# Side-chain replacements in a nanobody designed against a pectinesterase inhibitor domain

The target was a pectinesterase inhibitor domain-containing protein from Maleae, the apple tribe. The site on it was largely helical and mixed polar and nonpolar side chains. The binder was a 113-residue nanobody (VHH), numbered sequentially rather than by an antibody scheme. All structures and effects on binding were computed from predicted complexes, and none was measured.

Target sequence: MDEDPDLFSACQGTLDVGLTSAQSIVNYLSSIPREADPRAVVALNDCVEAFGTAAGRIRSSLKQMLLLSSPSSPSFRLEINNVLTWITGAIDDGDTCTEGFKEVVEGPLKTDISNRAEDYKKVTENALALVRTVAEKQAP

Starting nanobody: QVQLQESGGGLVQPGGSLRLSCAASGTGASLDSAGWYRQAPGKERELVASILSSGTILYAESVEGRFTISRDNVKNTLYLQMNSLKPEDTAMYYCRDLRYRSWGQGTQVTVSS

Folding the sequences together gives this model.
Amino acid sequence: MDEDPDLFSACQGTLDVGLTSAQSIVNYLSSIPREADPRAVVALNDCVEAFGTAAGRIRSSLKQMLLLSSPSSPSFRLEINNVLTWITGAIDDGDTCTEGFKEVVEGPLKTDISNRAEDYKKVTENALALVRTVAEKQAP
Amino acid sequence: QVQLQESGGGLVQPGGSLRLSCAASGTGASLDSAGWYRQAPGKERELVASILSSGTILYAESVEGRFTISRDNVKNTLYLQMNSLKPEDTAMYYCRDLRYRSWGQGTQVTVSS
Repeated sequence: MDEDPDLFSACQGTLDVGLTSAQSIVNYLSSIPREADPRAVVALNDCVEAFGTAAGRIRSSLKQMLLLSSPSSPSFRLEINNVLTWITGAIDDGDTCTEGFKEVVEGPLKTDISNRAEDYKKVTENALALVRTVAEKQAP
Repeated sequence: QVQLQESGGGLVQPGGSLRLSCAASGTGASLDSAGWYRQAPGKERELVASILSSGTILYAESVEGRFTISRDNVKNTLYLQMNSLKPEDTAMYYCRDLRYRSWGQGTQVTVSS
């Protein structure tokens, strides 16, 4: 159903929330003085990189969803598959951050990052599911 | 029914600037989520810039740093400031309402070599 404005609006809106979430996490992590928790410096820097990469993948996904080829075009399947791949990678990026904090001692910083990463993951998984719905409605 | 009218195109020398405008009118007219697209002769239409209802802005890599999208919600007008124009920017430029996916009629931008 390539003429379902509610589905495409939901894809756009959910990806946008995911992008904003990833960018917010980058900004938050970048604002933390590294002297405040020297044991977490590597994990913090790795998370900044991971969520920065995730934001890039979601941005590319949004750009593609804003200009999809006709469903009858051979390019449509490639475009949708790219978006699915990019969103999956963005979810994996967030998981990489959470894994990097596994050995960091429990405390308010680790809890806050875990909560932010969880919120990000929920929204981004919803975006993946919506894009899969677009792909399935156009399947031969 | 939303109607979109682009303006501000024209002929300009390389390195020059143009400002495109897109006025929205009609029932439910809004540019809360809107974008600029372009189509060069013999090429497929491409996204140039968009601004979403949240305020998120997206640019094509080929124009990032040179073009600026903005909107005036009081006037229901979308703008595209185009600086450092190149011959490769020559195209018909279209405004689009991203919620209802309506297109404008287009305004021609020609950057002479």

In the starting model, the binder's CDR2 loop met target D16 through L52, S54 and T56, and the target stretch from R59 to K63 through L52, L58 and Y59. Framework residues Y37 and L47 covered target K63, L66 and L67. In CDR3, L98 lay against target L66 and R101 against target F8. A script made each variant from the incumbent, the best design up to that point.

## CDR2 and CDR3 along the target helices

When L52I and T56I were introduced into the starting design, predicted binding declined sharply. Binder L52 had rested against target D16 and L62, while T56 had hydrogen-bonded to D16. Isoleucine branches closer to the backbone than leucine and lacks threonine's hydroxyl, so both contacts may have changed. The variant could not be placed reliably on the target, leaving the cause unresolved.

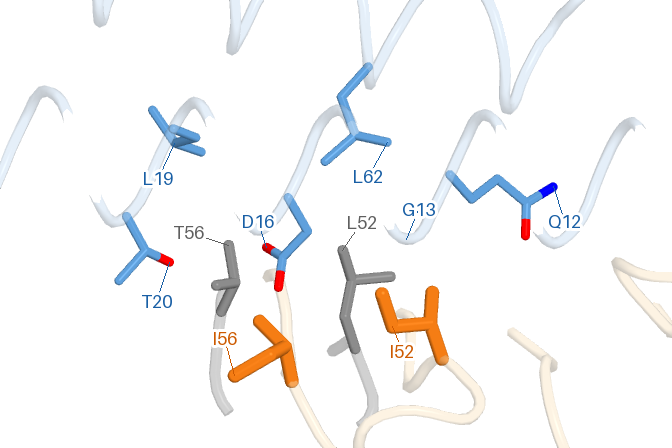
L52I and T56I near target D16 and L62, with old side chains in gray, new ones in orange and target residues in blue. In every panel, a dashed line is a polar contact in that particular model; a bond that most other predictions lack is treated as absent in the text.

For L52A, I57V and L58Y, modelled binding deteriorated greatly against the incumbent, and no dependable complex emerged. Binder I57 had made no lasting contact, whereas L52 and L58 had flanked target L62, with L58 also meeting R59 and K63. Shrinking one leucine and enlarging the other plausibly spoiled that fit.

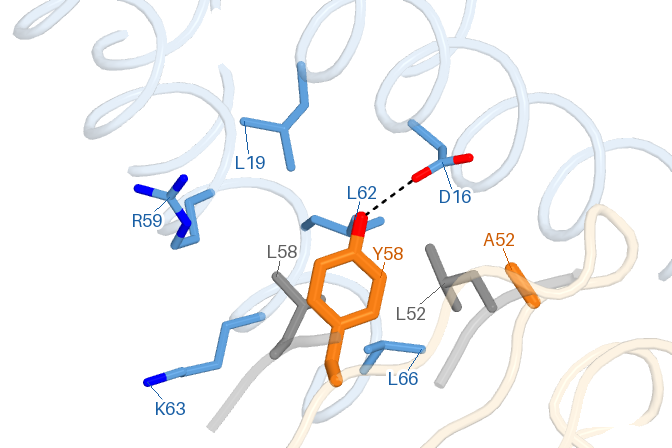
L58Y and L52A near target D16, R59, L62 and K63.

With L52F, Y59S and L98F, the predicted complex seemed more loosely bound. Binder F52 kept the leucine's partners and reached target L66, which F98 also touched, as L98 had. Binder S59, however, lost the backbone hydrogen bond that Y59 had made to target K63. That loss or crowding by the new rings could have been responsible.

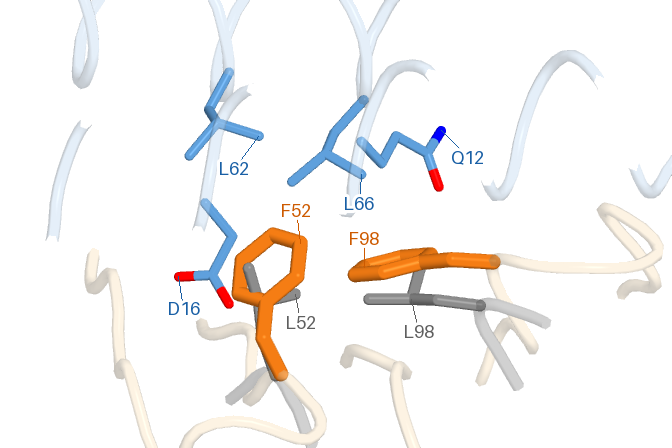
L52F and L98F near target D16, L62 and L66.

I57R, L98N and R99Y appeared beneficial to predicted binding, and this variant became the incumbent. Binder position 57 still had no regular target partner. In CDR3, N98 retained the contact with target L66 and added a backbone hydrogen bond to target Q12. Binder Y99 settled against target S9, which the arginine had only grazed. These CDR3 contacts offered the likeliest explanation, although no replacement was tested alone.

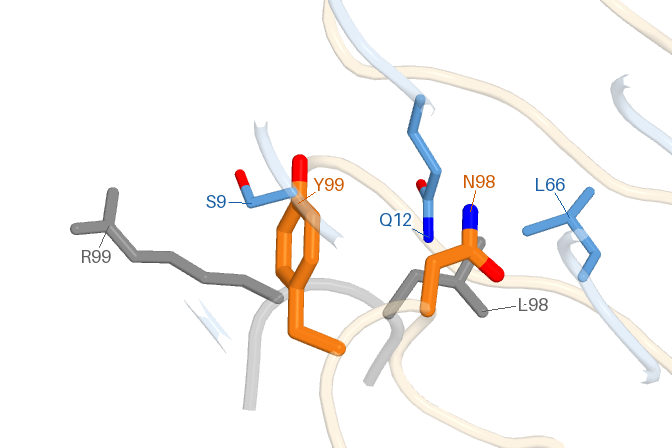
L98N and R99Y beside target S9, Q12 and L66.

When L52E and L58I entered the incumbent, modelled binding fell steeply and the binder's position became uncertain. Glutamate would have brought a negative charge beside target D16 and the nonpolar L62. Isoleucine kept the volume of binder L58 but changed the shape presented to target R59, L62 and K63.

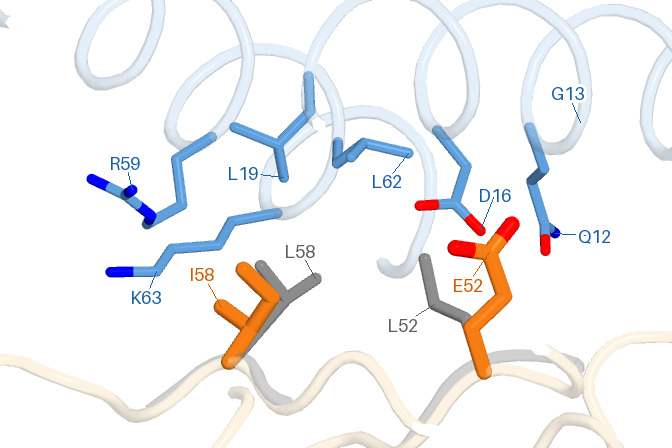
L58I and L52E laid onto the earlier design's pose, near target D16, R59 and L62.

## The CDR2 tip and its neighbouring loops

For A34G, S53L and T56I, predicted binding improved, and all three were carried forward. Binder position 34, in CDR1, remained without a stable contact, and L53 now brushed target D16. Binder I56 exchanged the threonine's hydrogen bond to D16 for packing against target L19 and T20, a reasonable setting for a nonpolar side chain.

Elsewhere, the binder's S54 backbone gained a hydrogen bond to target D16, while Y99 met target P5 and hydrogen-bonded to D6. The credit could not be divided, but the tolerance of T56I here pointed toward L52I as the problem in the first variant.

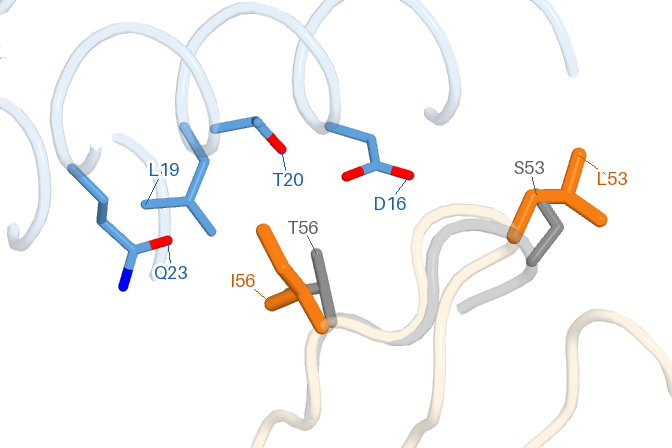
T56I and S53L beside target D16, L19 and T20.

With L53R, L58S and R101Q, the complex was predicted to be far more loosely bound and had no well-defined arrangement. Binder L53 had been marginal to the interface. Serine would have removed most of the L58 surface facing target R59, L62 and K63, and glutamine would have shortened and neutralized the side chain lying against target F8.

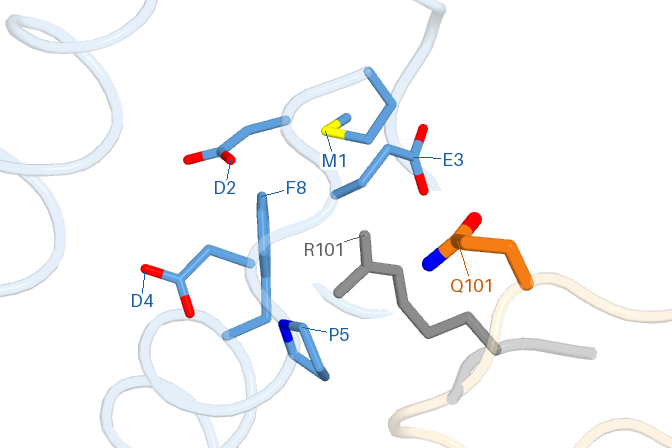
R101Q laid onto the earlier design's pose, near target D2, P5 and F8.

S33T and I56F appeared detrimental to modelled binding. Binder T33 lost the serine's faint contact with target Q12. Binder F56 still met target L19 but touched R59 instead of T20, suggesting that the larger ring sat less comfortably than isoleucine.

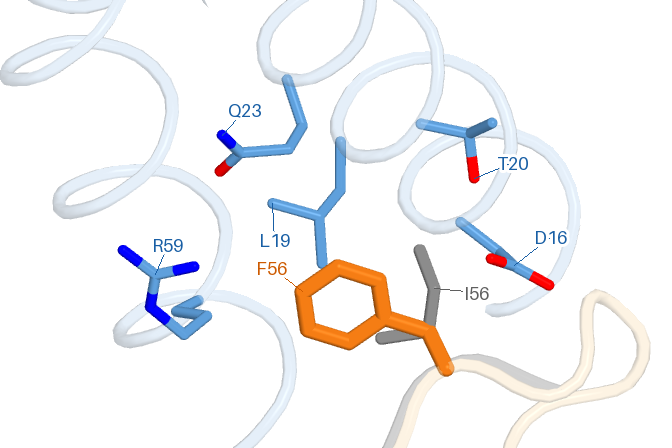
I56F among target L19, T20 and R59.

When L58Y and Y99K were introduced, predicted binding dropped markedly, with no trustworthy placement of the binder. Tyrosine again put a bulky ring in place of binder L58. Lysine removed the Y99 ring that had covered target P5, D6 and S9, along with the hydroxyl available to D6. Any attraction between lysine and that aspartate was apparently insufficient to rescue the variant.

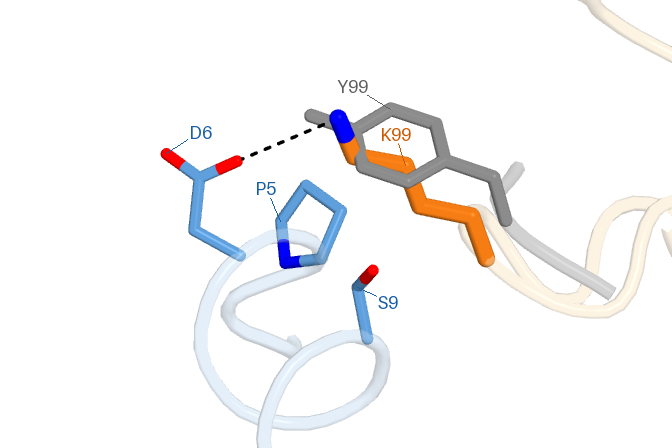
Y99K beside target P5, D6 and S9.

For L52P and I56V, computed binding deteriorated severely, and the pose was unresolved. Proline would have constrained the CDR2 backbone and withdrawn the leucine from target D16 and L62. Valine, the milder change, would have offered less surface than isoleucine to target L19 and T20.

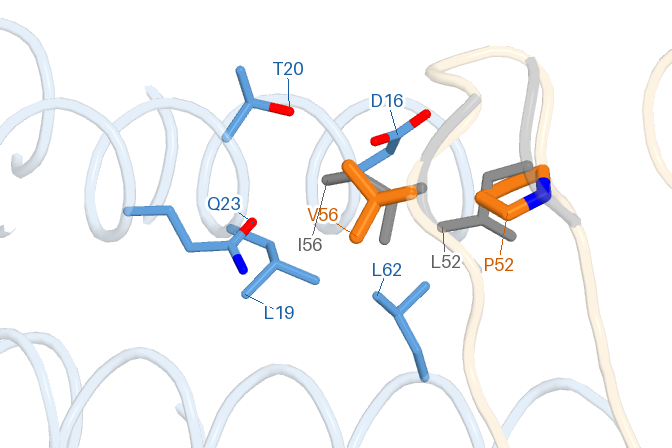
I56V and L52P laid onto the earlier design's pose, near target D16, L19 and L62.

## The surface between target D16 and L66

With S50N and I56T, the modelled complex seemed more tightly bound, and the variant replaced the incumbent. Binder N50 lay against target L66, which the shorter serine had scarcely reached. Restoring T56 recovered its hydrogen bond to target D16 and gave up the contacts with L19 and T20.

Binder L52 also reached target L66, and R101 formed a salt bridge with target D2, although the S54 backbone bond to D16 disappeared. Fuller coverage of L66 may have helped. Because both I56 and T56 featured in improved variants, neither was established as superior.

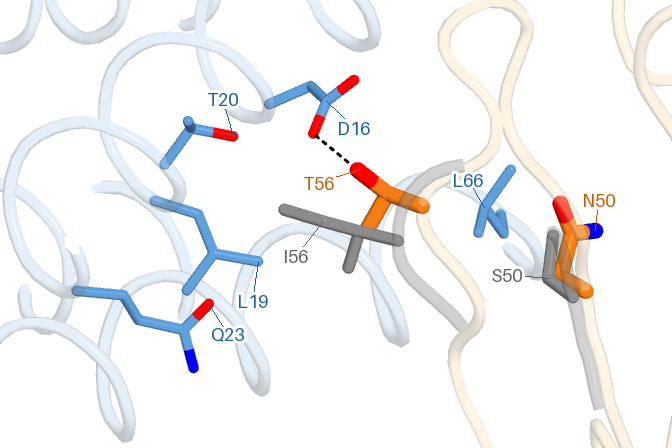
I56T and S50N near target D16, L19, T20 and L66.

N50L, L58Y and N98I appeared strongly detrimental to predicted binding, and no credible complex was obtained. Binder N50 had touched target L66, L58 had met R59 and L62, and the N98 backbone had bonded to Q12. Nonpolar replacements for the asparagines could not be judged separately, since L58Y had already accompanied large losses.

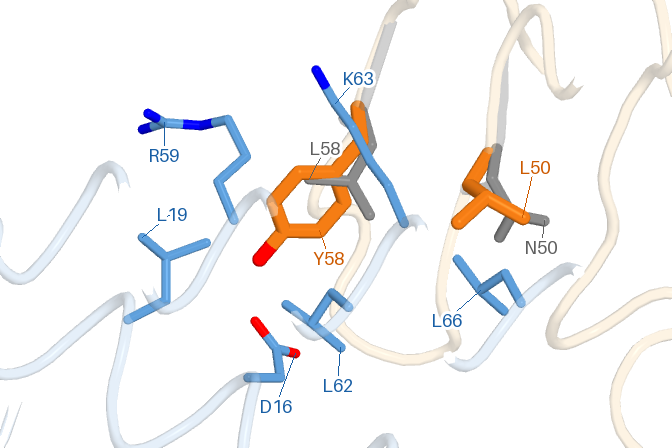
L58Y and N50L laid onto the earlier design's pose, near target R59, L62 and L66.

When L52F and T56N were introduced, computed binding declined. Binder F52 met target D16, L62 and L66, just as leucine had. Binder N56 kept a hydrogen bond to target D16, added bonds to its backbone and to T20, and touched L19. These richer contacts did not explain the decline, though L52F had also been present in an earlier loss.

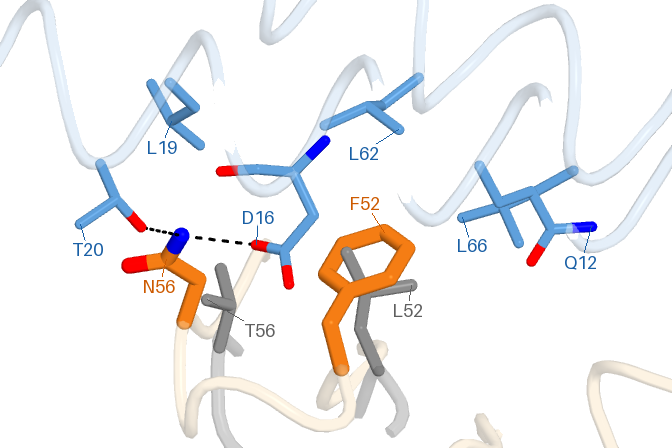
L52F and T56N near target D16, T20, L62 and L66.

For S33V, T56L and L58Q, predicted binding deteriorated substantially, and the binder had no clear position. Binder S33 had only skimmed target Q12. Leucine removed the T56 hydroxyl that bonded to target D16, though isoleucine had once been tolerated there. Glutamine placed a polar amide against target L62, arguably the more disruptive change.

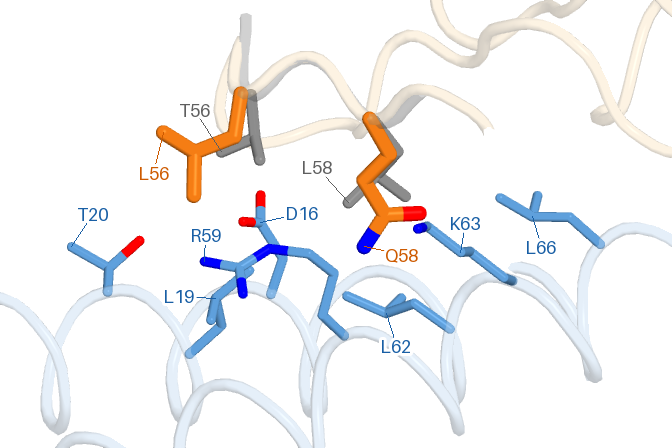
L58Q and T56L laid onto the earlier design's pose, near target D16, R59 and L62.

## Charge and polarity around the site

With T56P, L58E and R101S, the predicted complex seemed much more loosely bound, and its geometry was unreliable. Proline could not have supplied the threonine's hydrogen bond to target D16. Glutamate might have paired with target R59 but would have brought charge against L62. Serine could neither have maintained the salt bridge to target D2 nor readily reached F8.

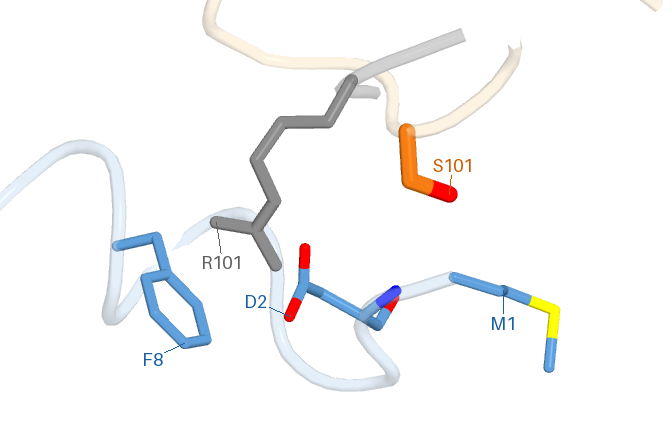
R101S laid onto the earlier design's pose, beside target M1, D2 and F8.

L52Y and Y59F appeared detrimental to computed binding. Binder F59 preserved the backbone hydrogen bond to target K63. Binder Y52 still met target D16 and L62 and gained a hydrogen bond to Q12, but left L66. Although binder T56 gained packing against D16, the hydrogen bonds from Y37 to the target L66 backbone and from N98 to Q12 were lost, as was R101's packing against D2. The larger ring may have shifted the binder enough to disturb these other contacts.

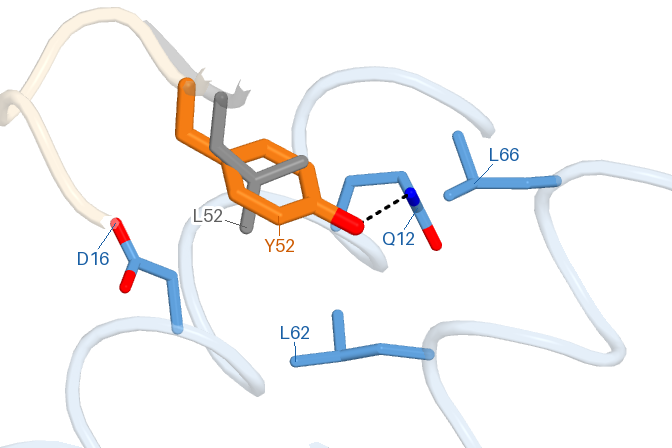
L52Y among target Q12, D16, L62 and L66.

When S33A, T56D and L58M were introduced, predicted binding declined heavily, without a convincing pose. Alanine replaced a serine at the fringe of the interface. Aspartate exchanged the hydroxyl bonded to target D16 for a potentially repulsive charge. Methionine was nonpolar but lacked the branched shape that binder L58 had presented to target R59 and L62.

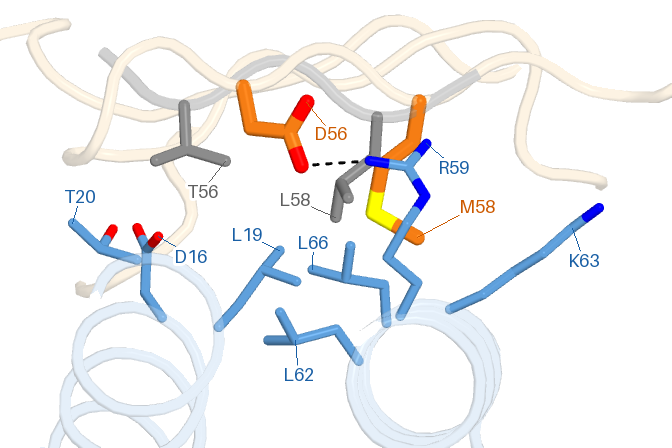
L58M and T56D laid onto the earlier design's pose, near target D16, R59 and L62.

## The interface as a whole

The best design was the variant that introduced S50N and I56T. Relative to the start it carried A34G, S50N, S53L, I57R, L98N and R99Y, with position 56 returned to threonine. Its interface was modelled with confidence, and its predicted binding was far better than that of the starting nanobody.

Final nanobody: QVQLQESGGGLVQPGGSLRLSCAASGTGASLDSGGWYRQAPGKERELVANILLSGTRLYAESVEGRFTISRDNVKNTLYLQMNSLKPEDTAMYYCRDNYYRSWGQGTQVTVSS

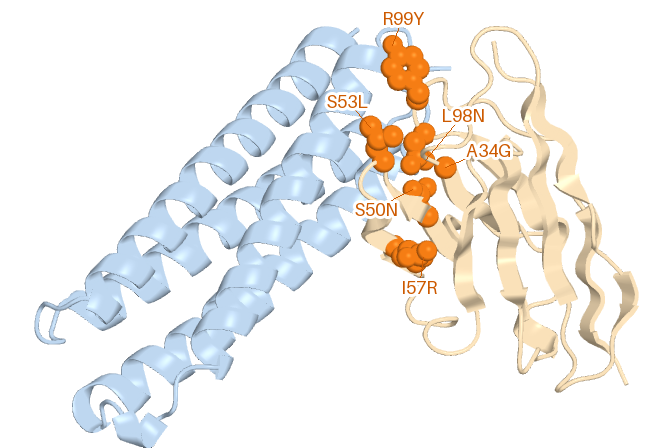
The whole final complex, with the target in pale blue, the binder in pale orange and side chains differing from the start as orange spheres.

The predictions favored leucine at binder positions 52 and 58, flanking target L62. Every variant altering either fared worse, though always with accompanying replacements. Aromatic rings at 52 preserved a pose, whereas no variant altered at 58 did. Target L66 and L67 were covered by binder N50, L52, Y37 and W103, while binder L47 and the Y59 backbone engaged target K63.

At target D16, the favored design offered small, neutral hydrogen-bond donors, S54 and T56, although isoleucine at 56 was also accommodated against target L19 and T20. In CDR3 it combined N98, whose backbone bonded to target Q12, a tyrosine at 99 over target P5, D6 and S9, and an arginine at 101 reaching target D2 and F8. The predictions argued against acidic side chains facing D16, proline in CDR2, reshaping either central leucine, and treating additional contacts as sufficient evidence of a better design.